Student: How does a binder grip a site where a leucine and a proline lie among charged side chains and glycine-containing loops? The target is the 16S rRNA methyltransferase RsmD from Chloroflexota, and the binder has 63 residues.

Target sequence: MSDIRIVAGEFRGRRIAVPETGTRPLADRMRQSLFAVLEPRLLGARVIDLCAGSGAAGIEALSRGAAHATLVERAPRAAAVIRSNIAQLGLDERAAVVSADALRTLETLGARGELFDLIILDPPYDDAVLRAALLERLAGPDSVVAPRGLVVATGRRGGGADGQEGAGALRLVRELVFGESVIELRERRVEES

Starting binder: MSKKEKKVKRIREELGDPADVLREIARRVKNPELKERLLYLAERGIPKGFTWKSAARHFDFDE

Folding the sequences together gives this model.
Amino acid sequence: MSDIRIVAGEFRGRRIAVPETGTRPLADRMRQSLFAVLEPRLLGARVIDLCAGSGAAGIEALSRGAAHATLVERAPRAAAVIRSNIAQLGLDERAAVVSADALRTLETLGARGELFDLIILDPPYDDAVLRAALLERLAGPDSVVAPRGLVVATGRRGGGADGQEGAGALRLVRELVFGESVIELRERRVEES
Amino acid sequence: MSKKEKKVKRIREELGDPADVLREIARRVKNPELKERLLYLAERGIPKGFTWKSAARHFDFDE
Repeated sequence: MSDIRIVAGEFRGRRIAVPETGTRPLADRMRQSLFAVLEPRLLGARVIDLCAGSGAAGIEALSRGAAHATLVERAPRAAAVIRSNIAQLGLDERAAVVSADALRTLETLGARGELFDLIILDPPYDDAVLRAALLERLAGPDSVVAPRGLVVATGRRGGGADGQEGAGALRLVRELVFGESVIELRERRVEES
Repeated sequence: MSKKEKKVKRIREELGDPADVLREIARRVKNPELKERLLYLAERGIPKGFTWKSAARHFDFDE
């Protein structure tokens, strides 16, 4: 069982377990850069991580001032690791682990009118189909993205991978590049009512 | 207690109401995005899970 380090904030330097299977966590440098950009948005934020893996991104957000994190993970053993990480850090009142499919979770939460200030979308690198489907749901009716909410979508730099055109309501406002990896920050357009 | 935490504590003691505290802090910080976030929270209310200790780390007070 490997681990990774919480970079800053309340839990700076604490280590959390990483599941042996599934999505790899973002490298320390990428997490540092991402969360430096996110810092002004984190204060009091409601966060959801749709493919949580170890929970690292959501826990980093909590460490830096987010109010609550929902950590979605389909794989039961990975979800158990996230629950253990949450318990060890004393975050039971500030985090919820949802052991379910990400698309189904978005449907359920959206139907309830749940809104999040920050949505982290970090599916496995080779799952562009899942990323596109999640972005489409986040851009559509009953979206869980709060007004001016931010969607953080990871991916690979290059050819057709950049063509995530299903995100029409989610305007690209920033892009962070790390070699062949990219992190896109998209903001929900404010609609007139 | 850090310098920032002490300043926040003093403001809280003077004003009481969390919304007023957030608005006063917004007036004193330098970063425009942080100002907007603080004013948003003042209007919406402090969410469950928010702590002043964690929040204080963000406050880039002018002076």

Tutor: It has to cover the nonpolar groups while leaving nearby charges and backbone atoms with partners or water. All structures and binding outcomes here are computed predictions, not measurements.

Student: The first round changes binder arginine 28 to lysine, in helix 2, where it has no lasting target contact. What happens?

Tutor: The mutation is predicted to be neutral. Lysine keeps the positive charge and likewise stays off the target. The starting sequence remains the working design.

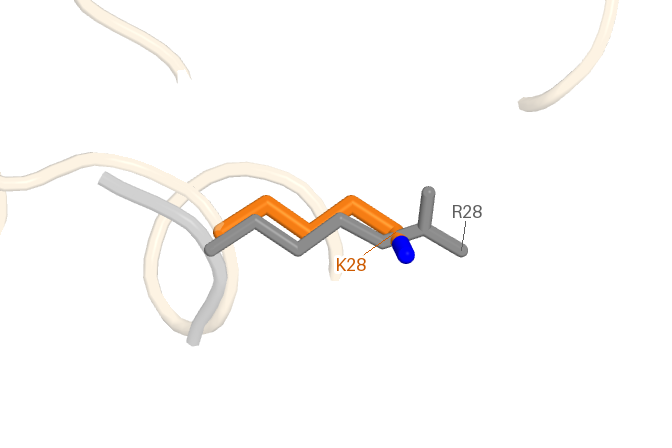
Arginine 28 to lysine, with the old side chain gray and the new orange; target residues, otherwise blue, are too distant to appear. Each close-up shows one of several predicted models, with close polar atoms joined by dashes; some don't hold up in repeat predictions, and the text doesn't count them.

Student: What about histidine 58 to threonine, in helix 4? The histidine lies against target Glu39 and Arg64, hydrogen bonding to the former and to the backbone of the latter.

Tutor: The calculation favors it, and Thr58 enters the working design. Threonine keeps only the packing against Arg64. Elsewhere, binder Ser54 gains a hydrogen bond to target Arg94, while binder Arg44 loses its salt bridge to target Asp117. A smaller residue may let helix 4 settle differently.

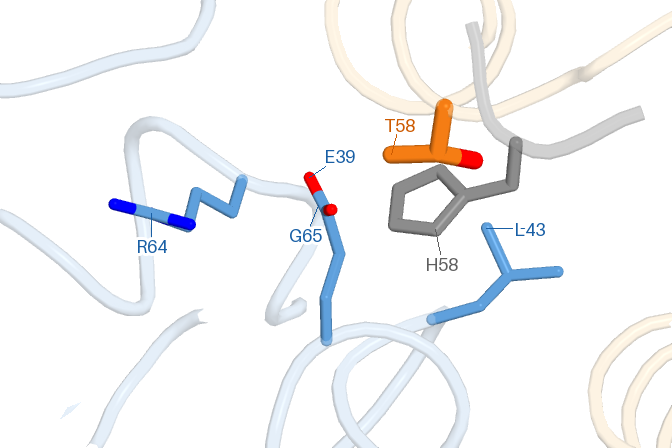
Histidine 58 to threonine, with target Glu39, Leu43, Arg64 and Gly65.

Student: And lysine 9 to glutamate? That helix 1 lysine has no steady partner on the target.

Tutor: Reversing this charge is predicted to be neutral, so it is not kept. The glutamate finds no partner either. Binder Asn31 now meets target Pro40, and binder Glu36 pairs with target Arg148, without evident benefit.

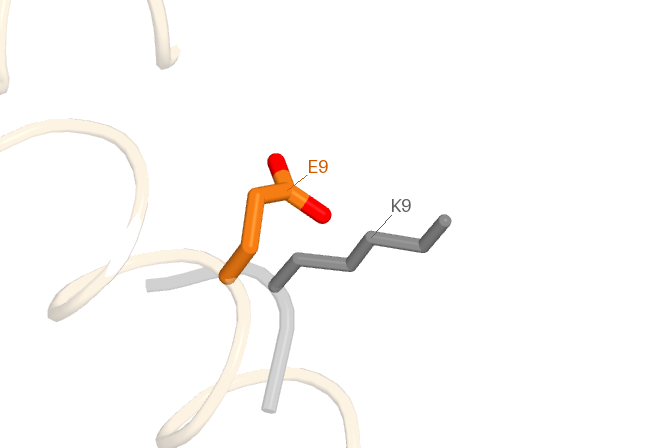
Lysine 9 to glutamate, with no target residue near enough to draw.

Student: In helix 4, Ser54 hydrogen bonds to target Glu10 and Arg94. How does serine 54 to glutamine fare?

Tutor: It is disfavored by the calculation. Glutamine rests against Glu10 without either hydrogen bond, and binder Thr58 loses contact with target Arg64. The longer side chain probably fits poorly here, and serine stays.

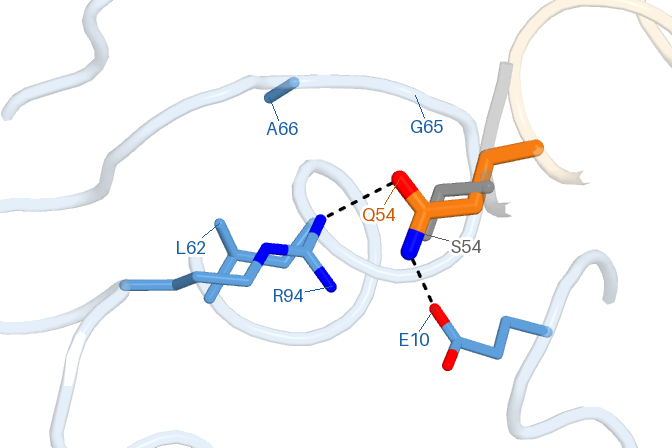
Serine 54 to glutamine, with target residues including Glu10, Gly65 and Arg94.

Student: Next is threonine 51 to tyrosine, at a binder loop position that just grazes target Arg94.

Tutor: That is predicted to be strongly deleterious and is dropped. The variant has no reliable modelled pose, so its contacts cannot be read. The ring may simply be too large.

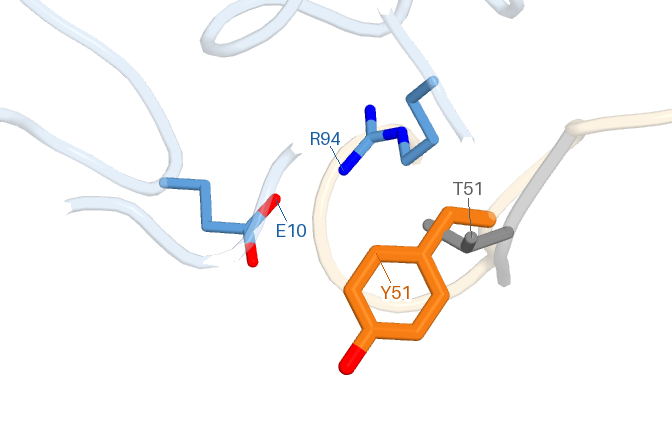
Threonine 51 to tyrosine, with target Glu10 and Arg94.

Student: And threonine 51 to serine, starting from the same faint contact?

Tutor: This is predicted to stabilize the complex, and Ser51 joins Thr58 in the working design. Serine brushes target Glu10 and Arg94, while neighboring binder Phe50 gains contact with target Gly44. Removing threonine's methyl group may help the loop lie against the target.

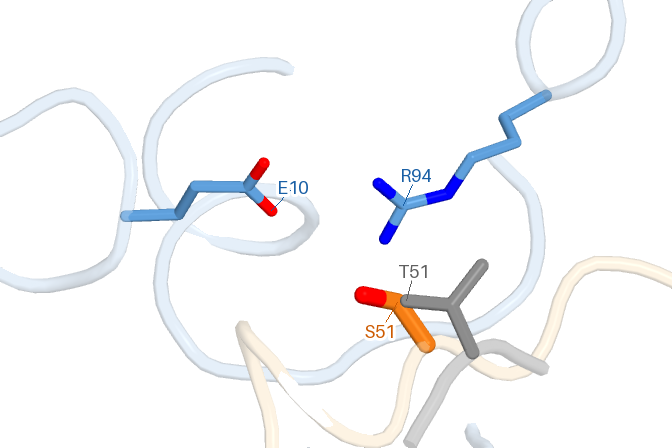
Threonine 51 to serine, with target Glu10 and Arg94.

Student: Binder Ser54 now hydrogen bonds just to target Glu10. What does serine 54 to isoleucine do?

Tutor: The calculation strongly disfavors it, so serine remains. Isoleucine touches Glu10, but its side chain cannot hydrogen bond. The binder also loses the Gly49 backbone bond to target Arg94, Lys53's contact with target Glu10 and Thr58's with target Arg64. Branched bulk seems to displace this whole stretch.

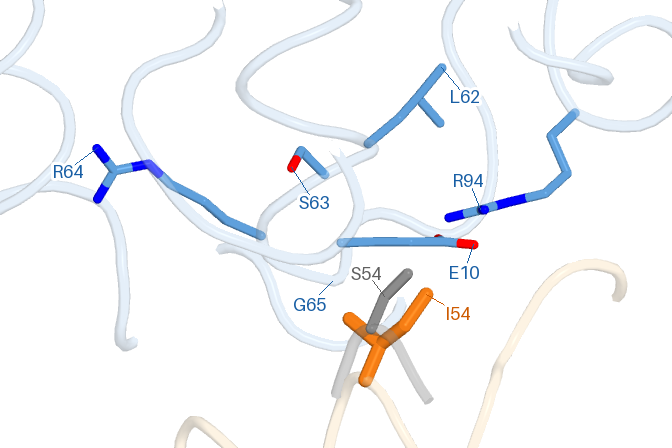
Serine 54 to isoleucine, with target residues including Glu10, Arg64 and Arg94.

Student: How about asparagine 31 to serine? This loop residue only skims target Pro40.

Tutor: It is predicted to destabilize the complex greatly and is set aside. Serine has no steady target contact, but so small a loss hardly explains the result. Asparagine might help shape the binder's own loop.

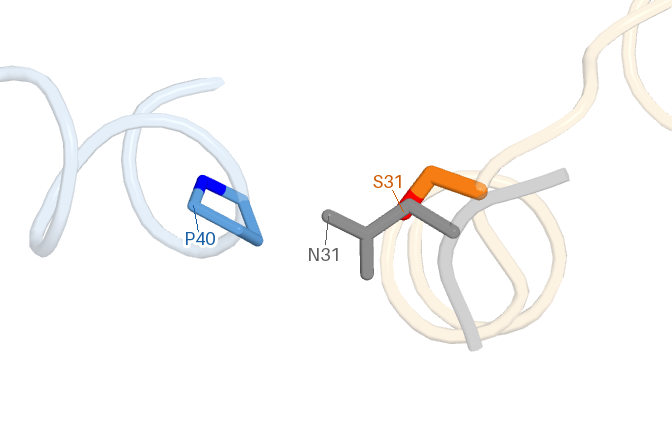
Asparagine 31 to serine, with target Pro40.

Student: In another loop, Phe59 rests on target Leu43. What follows from phenylalanine 59 to valine?

Tutor: The mutation is predicted to be beneficial, and Val59 is carried forward. Valine makes no lasting target contact, but helix 3 engages differently. Its Glu36 forms a salt bridge with target Arg148, and its Arg37 meets target Arg41 and hydrogen bonds to the target's Gly44 backbone. Binder Arg37 and Leu38 give up packing against Leu43, and binder Gly49 loses its bond to target Arg94. Removing the ring may allow a better polar fit.

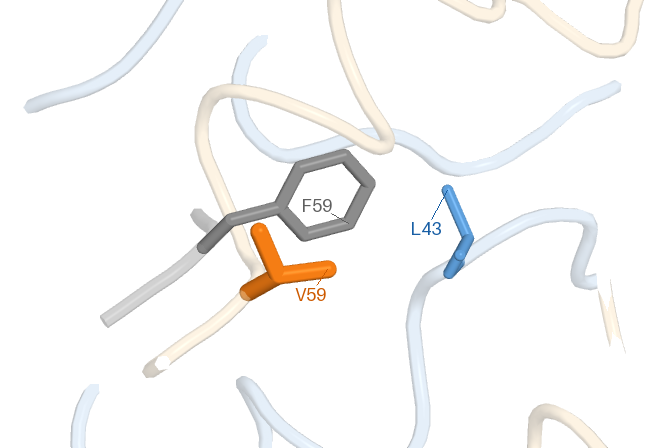
Phenylalanine 59 to valine, with target Leu43.

Student: Now Ser54 only lightly touches target Leu43 and Gly65. What does serine 54 to isoleucine do in this setting?

Tutor: Again it is predicted to be strongly deleterious and is discarded. Isoleucine lies against Gly65, while binder Arg57 loses contact with target Gly9. Serine had no hydrogen bond to the target to lose this time, which points toward size as the problem.

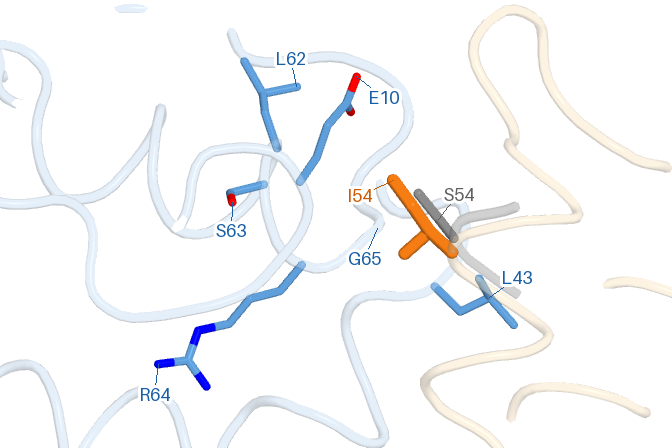
Serine 54 to isoleucine, with target residues including Glu10, Leu43 and Gly65.

Student: What of leucine 38 to phenylalanine, in helix 3? The leucine scarcely reaches target Leu43.

Tutor: The calculation disfavors it, and Leu38 stays. Both the new ring and binder Arg37 pack against Leu43, so lost contacts are not the explanation. The ring may crowd its neighbors.

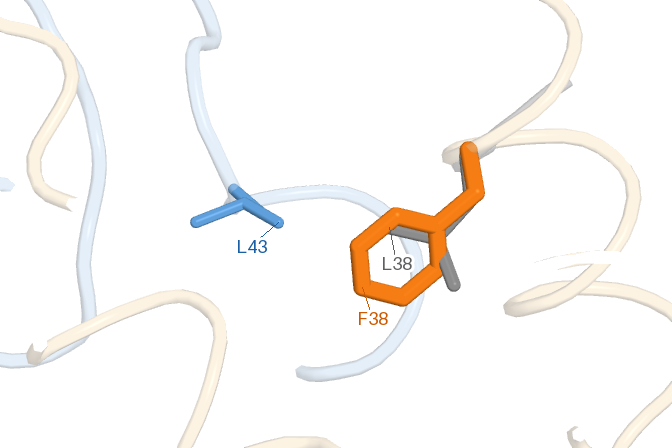
Leucine 38 to phenylalanine, with target Leu43.

Student: Ala55, in helix 4, sits directly against target Leu43. How does alanine 55 to methionine turn out?

Tutor: A large destabilization of the complex is predicted, so alanine is retained. Methionine still meets Leu43, and binder Leu34, Arg37 and Leu38 join it there. However, binder Glu33 and Glu36 lose their salt bridges to target Arg41 and Arg148, and Arg37 leaves Arg41. The extra bulk apparently trades away useful charge pairing.

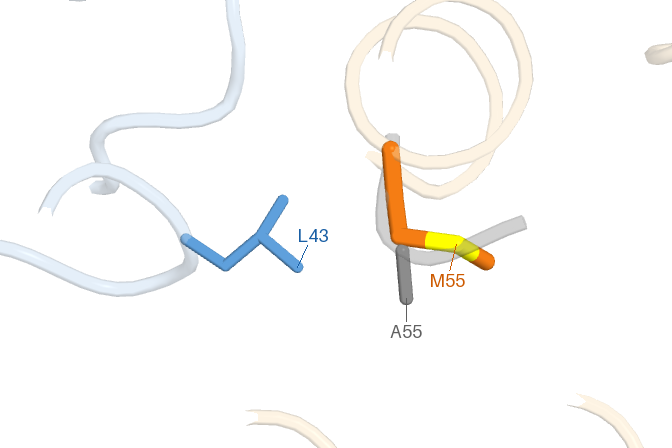
Alanine 55 to methionine, with target Leu43.

Student: And leucine 41 to phenylalanine? This helix 3 residue also leans on target Leu43.

Tutor: It is heavily disfavored by the calculation and is not adopted. The ring covers target Leu43 and Gly44, and binder Leu38 gains packing on Leu43, but binder Arg37 loses its hydrogen bond to the Gly44 backbone. Phenylalanine may take up room that the arginine needs.

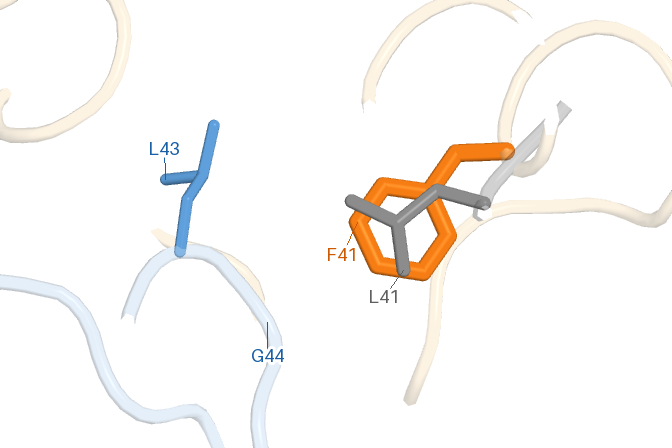
Leucine 41 to phenylalanine, with target Leu43 and Gly44.

Student: In the same helix, Glu33 touches target Pro40 and forms a salt bridge with target Arg41. What about glutamate 33 to tyrosine?

Tutor: That is predicted to be deleterious, so glutamate stays. Tyrosine lies against Arg41, without the salt bridge or the Pro40 contact. A neutral ring is probably a poor substitute for a carboxylate beside this arginine.

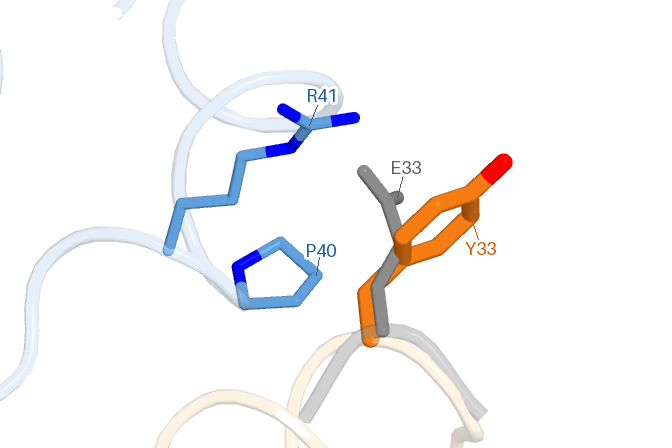
Glutamate 33 to tyrosine, with target Pro40 and Arg41.

Student: The next round changes alanine 55 to leucine, again where the alanine meets target Leu43.

Tutor: It is predicted to destabilize the complex and is left out. Leucine keeps that contact, binder Thr58 also reaches Leu43, and binder Arg37 bonds to the target's Arg41 backbone. Yet binder Phe50 comes off Leu43. As with methionine, a larger residue seems to disturb the surrounding fit.

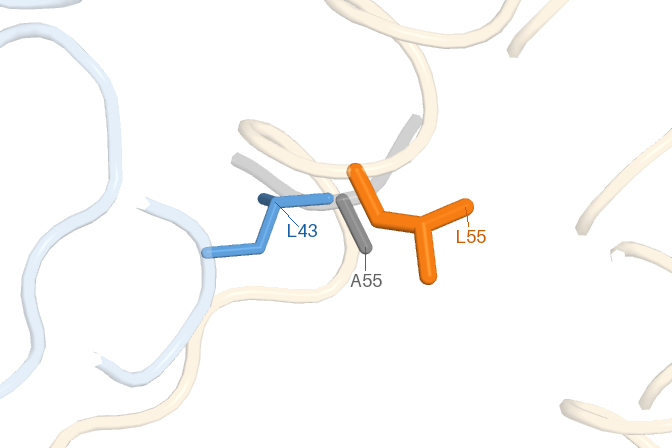
Alanine 55 to leucine, with target Leu43.

Student: What happens with glutamate 36 to isoleucine? This helix 3 glutamate forms the salt bridge to target Arg148.

Tutor: The predicted effect is neutral, leaving the working design unchanged. Isoleucine only grazes Arg148. That bridge may be worth little overall, since pairing charges costs them some of their interaction with water.

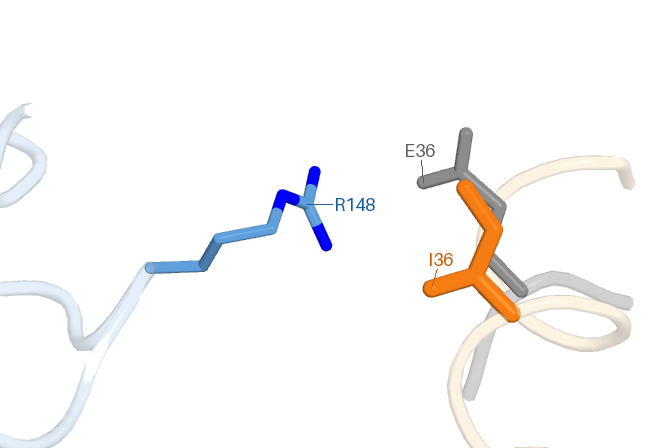
Glutamate 36 to isoleucine, with target Arg148.

Student: And asparagine 31 to isoleucine, back at the loop residue that brushes target Pro40?

Tutor: The calculation disfavors it, and asparagine remains. Isoleucine has no steady target contact, and binder Glu36 loses its bridge to target Arg148, though the previous round suggests that matters little. With serine also disfavored, a role for asparagine in loop shape is plausible but unproven.

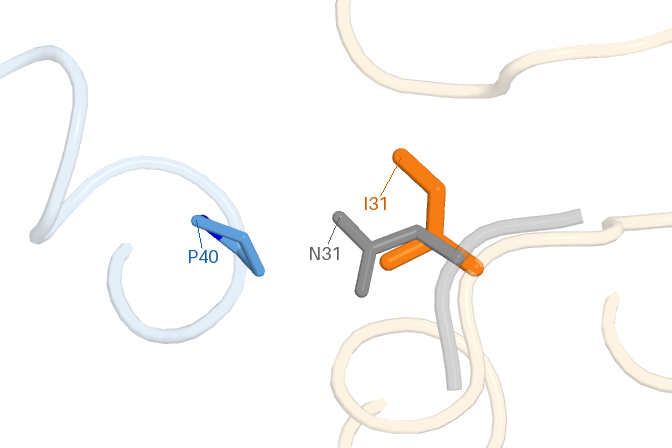
Asparagine 31 to isoleucine, with target Pro40.

Student: Which design comes out best overall?

Tutor: The one combining histidine 58 to threonine, threonine 51 to serine and phenylalanine 59 to valine. The calculation strongly favors it over the start, and its interface is predicted with confidence.

Final binder: MSKKEKKVKRIREELGDPADVLREIARRVKNPELKERLLYLAERGIPKGFSWKSAARTVDFDE

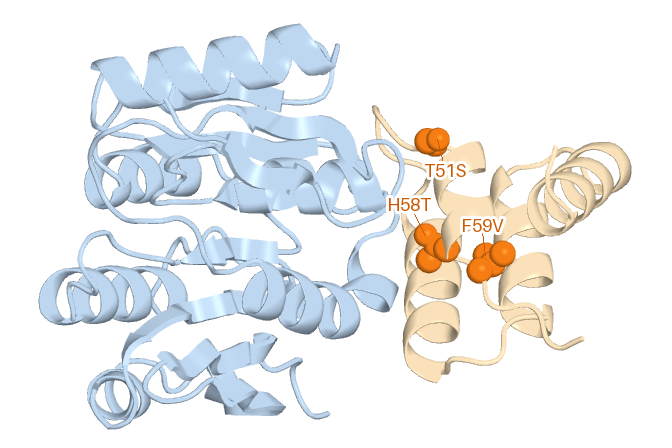
The final complex, with the target pale blue, the binder pale orange and side chains that differ from the start as orange spheres.

Student: So what does this target want from a binder?

Tutor: The predictions favor a compact nonpolar patch, with binder Leu41, Phe50 and Ala55 around target Leu43, and binder Pro47 against target Gly44 and Ala67. Beside it, binder Arg37 bonds to the target backbone at Leu43 and Gly44 and pairs with target Asp117, while binder Arg57 lies against target Gly9 and Glu10. Glutamate is preferred to tyrosine at binder position 33, facing target Arg41, whereas the charge at 36 appears dispensable.

They also favor modest side chains on the binder: serine at 51 and 54, alanine at 55, threonine at 58 and valine at 59, with asparagine kept at 31. They argue against bulk at 51, 54 or 55 and against phenylalanine at 38 or 41, even where the larger residue adds contact with the target.